Interviewer: A phenylalanine on a strand is the only aromatic residue at our site on this bacterial addiction module toxin of the RelE/StbE family.

The target sequence is: MDKVTKALKALNEYERKVAKLILEKIIRKDFSNLDIKKLKSREDIFRIRKGKIRIIYRIDKKGEVFILTIERRSDKTYKGL

The starting antibody Fv is: VH: QVQLVQSGAEVKKPGSSVKVSCKASGGSINDLVISWVRQAPGQGLEWMGWILPIIGLTNYAQKFQGRVIITADESSNTAYMELNSLKSEDTAVYYCAKWDGYLIFDSSNSAEPIENIWGQGTMVTVSS VL: DIVLTQTPLSLPVSLGDQASISCRSSQSLVDSNGNNYLHWYLQKPGQSPKLLIYKGSNRASGVPDRFSGSGSGTDFTLKISRVEAEDLGVYFCSQTLRSFPITFGAGTKLELK

Predicted starting complex, target first:
Amino acid sequence: MDKVTKALKALNEYERKVAKLILEKIIRKDFSNLDIKKLKSREDIFRIRKGKIRIIYRIDKKGEVFILTIERRSDKTYKGL
Amino acid sequence: QVQLVQSGAEVKKPGSSVKVSCKASGGSINDLVISWVRQAPGQGLEWMGWILPIIGLTNYAQKFQGRVIITADESSNTAYMELNSLKSEDTAVYYCAKWDGYLIFDSSNSAEPIENIWGQGTMVTVSS
Amino acid sequence: DIVLTQTPLSLPVSLGDQASISCRSSQSLVDSNGNNYLHWYLQKPGQSPKLLIYKGSNRASGVPDRFSGSGSGTDFTLKISRVEAEDLGVYFCSQTLRSFPITFGAGTKLELK
Repeated sequence: MDKVTKALKALNEYERKVAKLILEKIIRKDFSNLDIKKLKSREDIFRIRKGKIRIIYRIDKKGEVFILTIERRSDKTYKGL
Repeated sequence: QVQLVQSGAEVKKPGSSVKVSCKASGGSINDLVISWVRQAPGQGLEWMGWILPIIGLTNYAQKFQGRVIITADESSNTAYMELNSLKSEDTAVYYCAKWDGYLIFDSSNSAEPIENIWGQGTMVTVSS
Repeated sequence: DIVLTQTPLSLPVSLGDQASISCRSSQSLVDSNGNNYLHWYLQKPGQSPKLLIYKGSNRASGVPDRFSGSGSGTDFTLKISRVEAEDLGVYFCSQTLRSFPITFGAGTKLELK
């Protein structure tokens, strides 16, 4: 099973709708009006928050975006990156 | 083990539409990423778009933007590709394929081999 | 769009031969982490394509180790160490760099002499 599909299955219906909105913007490379924060452990890793949803992504030197995790709460999976 | 079974061959007139189905078995369609690829007679492969069925997220090739609609239905465990305003150059075999998520998703640390499973193909003939 | 150029377009072989197929990309397919978004498929006569190699060098599930992929950036190679009858067909390279539509090479037909 795809890593992101697995993460989305762990979400409820409302949370999936929120995740879809964020992912649609990411696909279009439209980062406007998103709550974005750089993770202090890595210069190329960022966190987007909306409601209960957190998406952690990496951006390469060419500006290509790669999803690392999609999670609900204050899960500490990005801690130590 | 996931299998993808597509609907039968179709003959269409120019200007009409076609909707090809892709039924998953051995697993839920919502666990997959489905890509649609076509192959004109004697030609290579052409990607049309993909869907992430669990949330209905789609991405279409620019060439097909505005003419293609890719959908999925959990209750029937089936994905669909609809191509509108058909032309003779749309004559091709249309494939659905299970496409593991390295398109926008980082799978670089995965220890598991990536699986790729294709439907049997659907011939669509557009003739005047 | 990213153009993939395959050579040769036809590769006549005898069973047991080593075969080598090239795929050249009009743009680099490597990311900053060293991942190559280049994949190889085999389409046997009358069948759907099947994935052989993903991300330049990783064998897909159930693919024999006589298949190997190498290369990085713009130049990629698929090798078959000893061709078997089941290996005959058309080989396609494909790229999945997200900023561009997914594209395929024109194919290389592996056929008996």

How should we read what follows?

Designer: Structures and outcomes alike are computed, and none has been checked by experiment. Numbering is sequential along each chain. Antibody residues are marked heavy or light; all others are the target's.

Interviewer: What happens with heavy L32→R, heavy L57→F and heavy F105→L?

Designer: Predicted affinity falls sharply, and no reliable pose emerges. In the parent sequence, our running best, heavy L57 rests against helix residues L23, E24 and I27, and heavy F105 against V4 and I67. Reshaping both may spoil the fit, though no change is isolated.

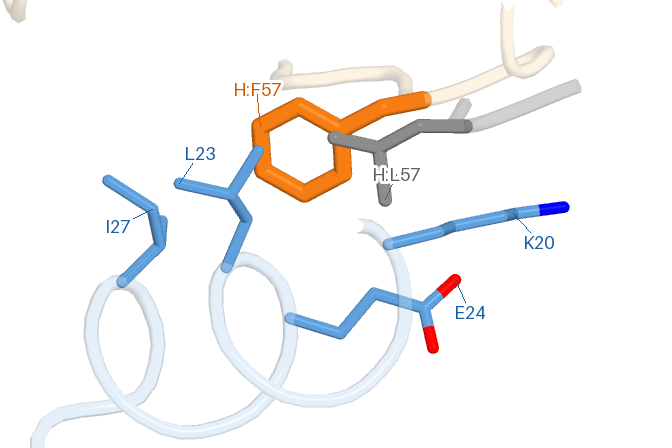
Heavy L57→F is shown with the old side chain gray, the new one orange and target K20, L23, E24 and I27 blue. These views use one predicted model apiece and draw its polar contacts as dashes; the text follows the consensus of the predictions, so the two can differ.

Interviewer: And heavy N30→H, heavy W50→V and heavy I55→E?

Designer: This is a far poorer predicted binder, with no dependable placement. Heavy W50 originally covers I27, while heavy I55 lies against L8, R16 and K20. Shrinking one and charging the other plausibly removes hydrophobic packing.

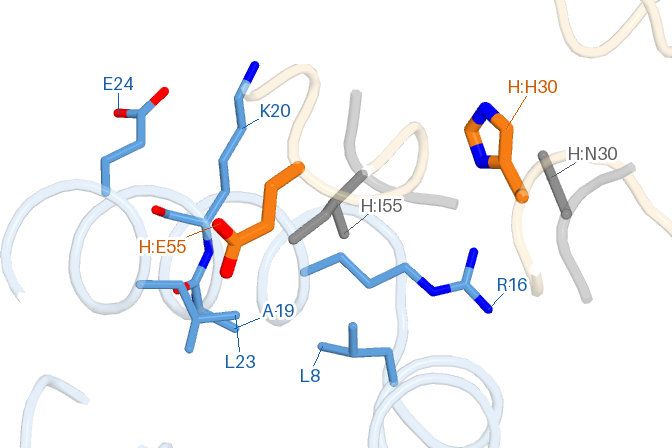
Heavy I55→E and heavy N30→H are overlaid on the earlier pose, with target L8, R16 and K20.

Interviewer: What about heavy D31→E with heavy L57→K?

Designer: Predicted binding is much weaker, and the pose is uncertain. Glutamate keeps the charge heavy D31 uses to pair with K9, so I suspect the lysine, which may suit L23 and I27 poorly despite nearby E24.

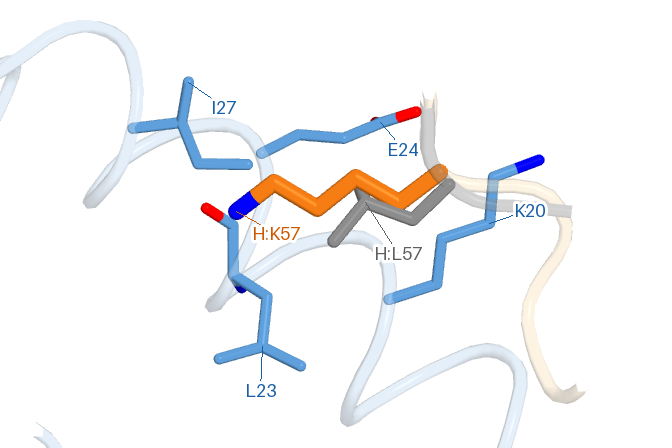
Heavy L57→K is overlaid on the earlier pose beside target L23, E24 and I27.

Interviewer: How do heavy L52→I and light S99→N fare?

Designer: Predicted affinity is about level, so the parent sequence stays. Heavy I52 draws back from L8 and light N99 loses a faint touch on E64. New packing, heavy L57 on K20 and heavy D106 on F66, may compensate.

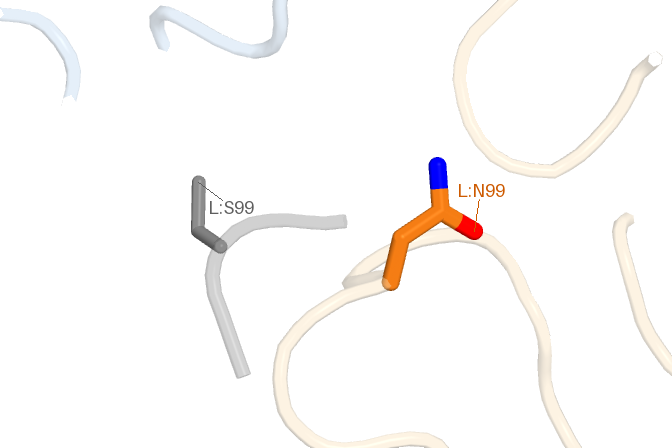
Light S99→N is shown with the old binder laid onto the new pose.

Interviewer: What about heavy N30→D, heavy A111→D and light P101→R?

Designer: They are predicted to stabilize the complex and are carried forward. Their own contacts don't explain it: heavy position 30 still grazes T5, and the others make no lasting contact. The benefit may be indirect, as light F100 gains packing against I26 and V65, and heavy D106 against F66.

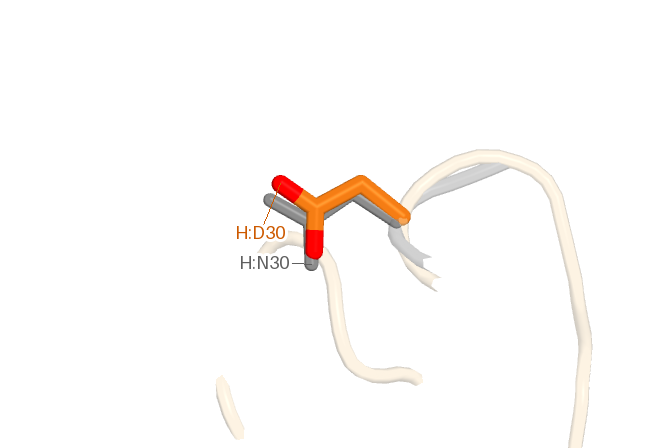
Heavy N30→D is shown with no target residue close enough to draw.

Interviewer: And heavy I55→F, heavy L57→I, light D31→I and light L97→R?

Designer: Predicted affinity falls steeply. Heavy F55 adds contact with A19 and L23, and light R97 trades F66 packing for a salt bridge to D60. But heavy I57 leaves L23 and I27, and light I31 cannot keep the bridge to R58. Those losses may outweigh the gains.

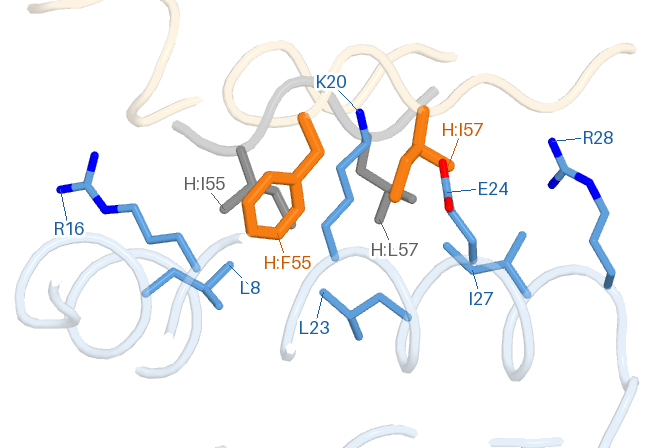
Heavy I55→F and heavy L57→I appear with target L8, K20, L23, E24 and I27.

Interviewer: This trial combines heavy L52→I, heavy D111→G, heavy I114→V and light F100→Y.

Designer: It is a poorer predicted binder. Light F100 nestles among I26, I27, V65 and I67, whereas tyrosine keeps only I27. Its hydroxyl may be unwelcome in that nonpolar patch, although heavy I52 also loosens contact with L8.

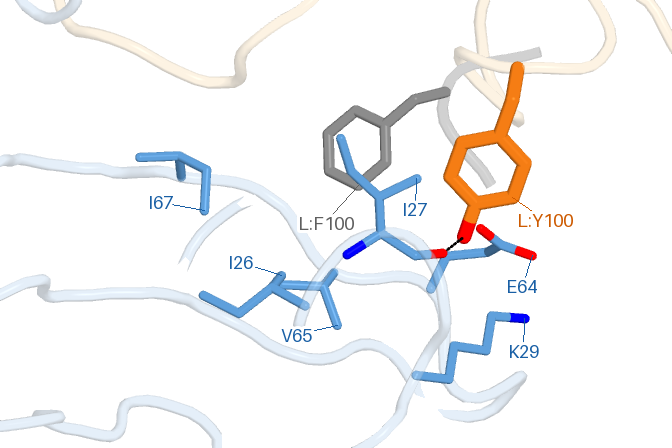
Light F100→Y appears with target I26, I27, V65 and I67.

Interviewer: What do heavy G101→I and heavy N116→D do?

Designer: They are predicted to destabilize the complex. Heavy I101 presses on D2 and V4 where glycine only brushed D2, and heavy D116 makes no stable contact. Meanwhile heavy D31 loses M1 and light F100 loses I26, suggesting a shift in the fit.

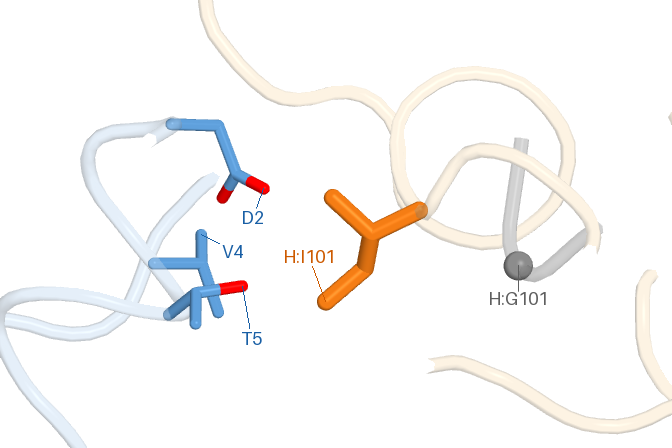
Heavy G101→I appears with target D2, V4 and T5.

Interviewer: And heavy I54→P, heavy I55→W and light R98→F?

Designer: Predicted binding is far weaker, without a trustworthy pose. Both isoleucines normally lean on L8 and R16, and light R98 pairs with E64. Proline may distort the loop, tryptophan may crowd it, and phenylalanine cannot form that salt bridge.

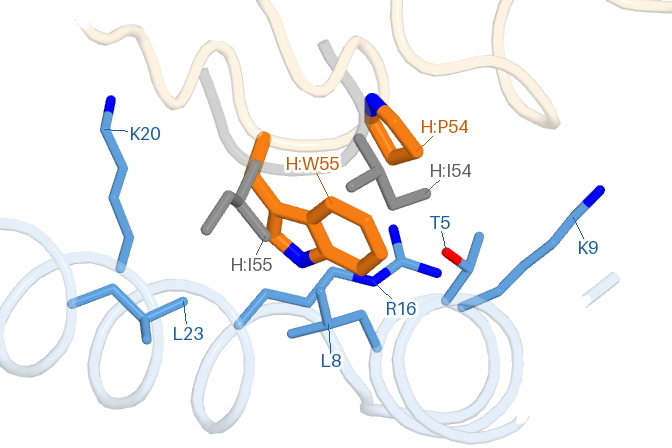
Heavy I55→W and heavy I54→P appear with target L8, K9, R16 and K20.

Interviewer: How about heavy L52→Y, heavy Y102→V and light D31→S?

Designer: Predicted affinity falls. Heavy Y52 keeps L8 and adds hydrogen bonding to T5, but heavy V102 loses a glancing contact with D2, light S31 gives up the R58 bridge, and light F100 slips off I26. Both trials replacing light D31 lose, hinting that its charge helps at this stage.

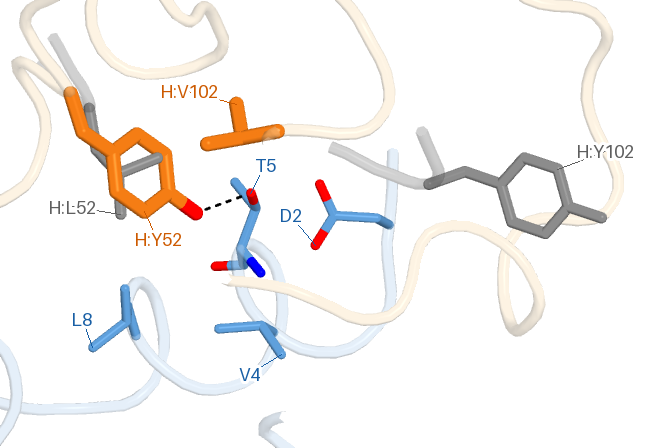
Heavy L52→Y and heavy Y102→V appear with target D2, V4, T5 and L8.

Interviewer: What follows from heavy V33→T, heavy G101→I, heavy F105→K and light S99→N?

Designer: Predicted binding is stronger, and all four join the parent sequence. Heavy T33's hydroxyl bonds to D2, which valine only skimmed. Heavy K105 exchanges V4 packing for F66 and a backbone hydrogen bond with I67. Light N99 keeps a backbone bond to E64 but drops the bond to K29. Heavy I101 makes no steady contact this time. None can claim the credit alone.

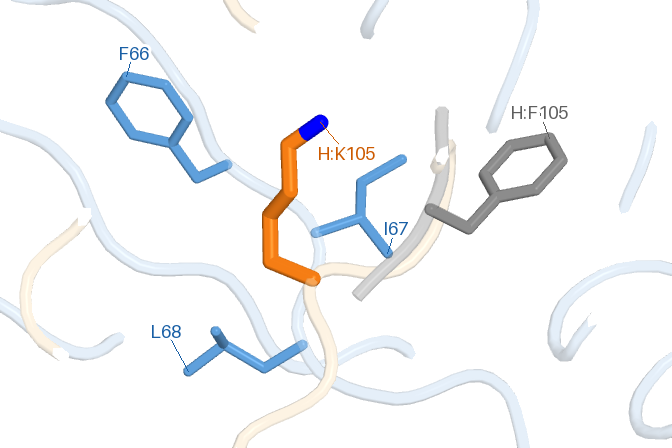
Heavy F105→K appears with target F66, I67 and L68, the old binder laid onto the new pose.

Interviewer: And heavy L52→I with heavy W99→M?

Designer: Predicted affinity rises, and both are kept. Heavy I52 retains V4 but releases L8, while heavy M99 hardly reaches D2, like the tryptophan. Heavy D31 gains packing on K9 and heavy L103 on I67, so the loops may settle better. Earlier trials containing heavy I52 bring no gain, which points to the methionine or the altered surroundings.

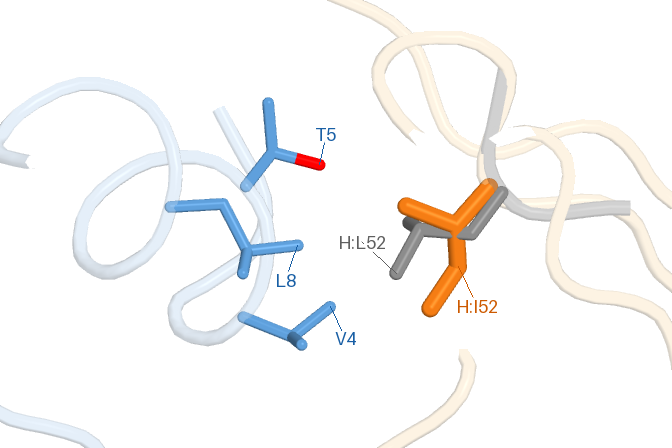
Heavy L52→I appears with target V4, T5 and L8.

Interviewer: What about heavy D30→L, heavy I55→G and light L97→G?

Designer: They are predicted to destabilize the complex severely. Heavy G55 surrenders packing on L8, R16 and K20 along with the backbone bond to K20, and light G97 scarcely meets F66. The glycines probably leave gaps and loosen their loops. Heavy position 30 still just grazes T5.

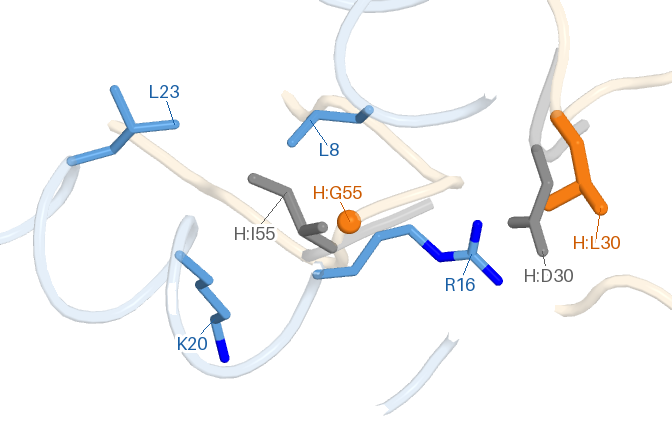
Heavy I55→G and heavy D30→L appear with target L8, R16 and K20.

Interviewer: And heavy T33→S with heavy D106→P?

Designer: Predicted binding is essentially unchanged, and neither is kept. Heavy S33 hydrogen-bonds to D2, which threonine now only brushes. Heavy P106 stays against K3 but loses the salt bridge, so the effects may cancel.

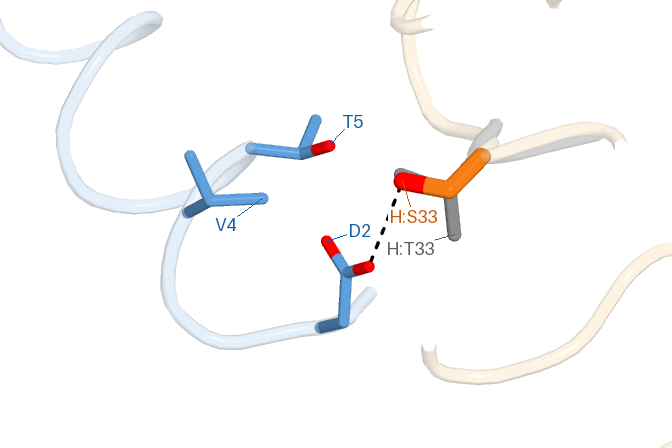
Heavy T33→S appears with target D2, V4 and T5.

Interviewer: How do heavy D31→E, heavy I55→V, heavy T58→S and light L97→Y fare?

Designer: Predicted affinity holds roughly steady, so the parent sequence stands. Heavy E31 preserves the K9 bridge, and heavy V55 keeps L8, R16 and the backbone bond to K20. Light Y97 stays on F66 and hydrogen-bonds to R58 as light S32 lets go of it. The chemistry seems largely conserved.

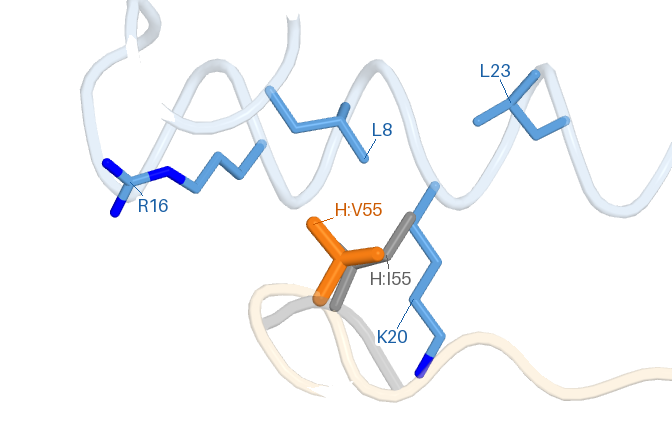
Heavy I55→V appears with target L8, R16, K20 and L23.

Interviewer: And heavy D31→E, heavy T33→D and heavy I55→V?

Designer: That is a much poorer predicted binder. Two of these changes are tolerated in the previous trial, so suspicion falls on heavy D33, whose charge may repel D2. Heavy V55 also lacks the K20 bond here, and light R98 loses its bridge to E64.

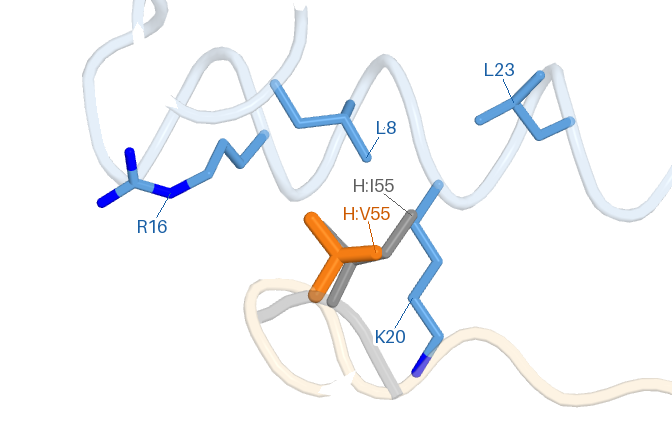
Heavy I55→V is shown beside target L8, R16, K20 and L23.

Interviewer: Which design is best overall?

Designer: The one formed by adding heavy L52→I and heavy W99→M. It also carries heavy N30→D, heavy V33→T, heavy G101→I, heavy F105→K, heavy A111→D, light S99→N and light P101→R. Its predicted binding is far stronger than the start's, with a confidently modelled interface.

Its sequence is: VH: QVQLVQSGAEVKKPGSSVKVSCKASGGSIDDLTISWVRQAPGQGLEWMGWIIPIIGLTNYAQKFQGRVIITADESSNTAYMELNSLKSEDTAVYYCAKMDIYLIKDSSNSDEPIENIWGQGTMVTVSS VL: DIVLTQTPLSLPVSLGDQASISCRSSQSLVDSNGNNYLHWYLQKPGQSPKLLIYKGSNRASGVPDRFSGSGSGTDFTLKISRVEAEDLGVYFCSQTLRNFRITFGAGTKLELK

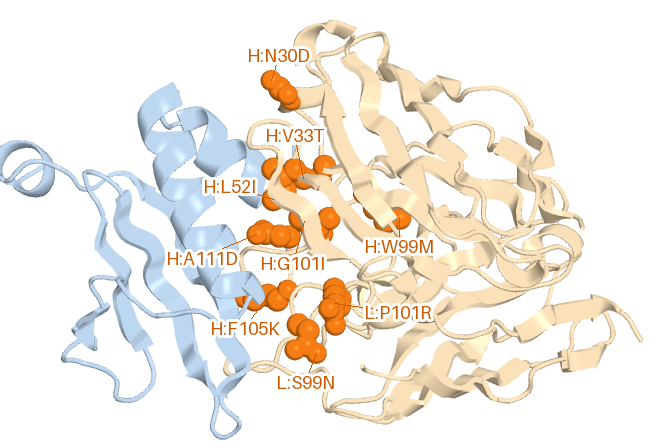
The final complex shows the target pale blue, the binder pale orange and side chains differing from the start as orange spheres.

Interviewer: So what does this target want from a binder?

Designer: The predictions favor hydrophobic coverage of its helices: aliphatic side chains at heavy 52, 54, 55 and 57, and heavy W50 against I27. Light F100 spans the patch of I26, I27, V65 and I67. Along the strand, heavy L103, heavy I104 and light L97 supply packing, while heavy K105 pairs its backbone with I67.

Around that core they favor complementary charges: an acid at heavy 31 for K9, heavy D106 and heavy D111 for K3, though the heavy D106 bridge looks dispensable, and light R98 for D60 and E64. Heavy 33 suits a small hydroxyl side chain near D2.

Since the changes come in groups, the cautions are inferences. The predictions disfavor charge, glycine or large rings at heavy 55, replacing heavy L57, tyrosine at light 100, and an acid at heavy 33.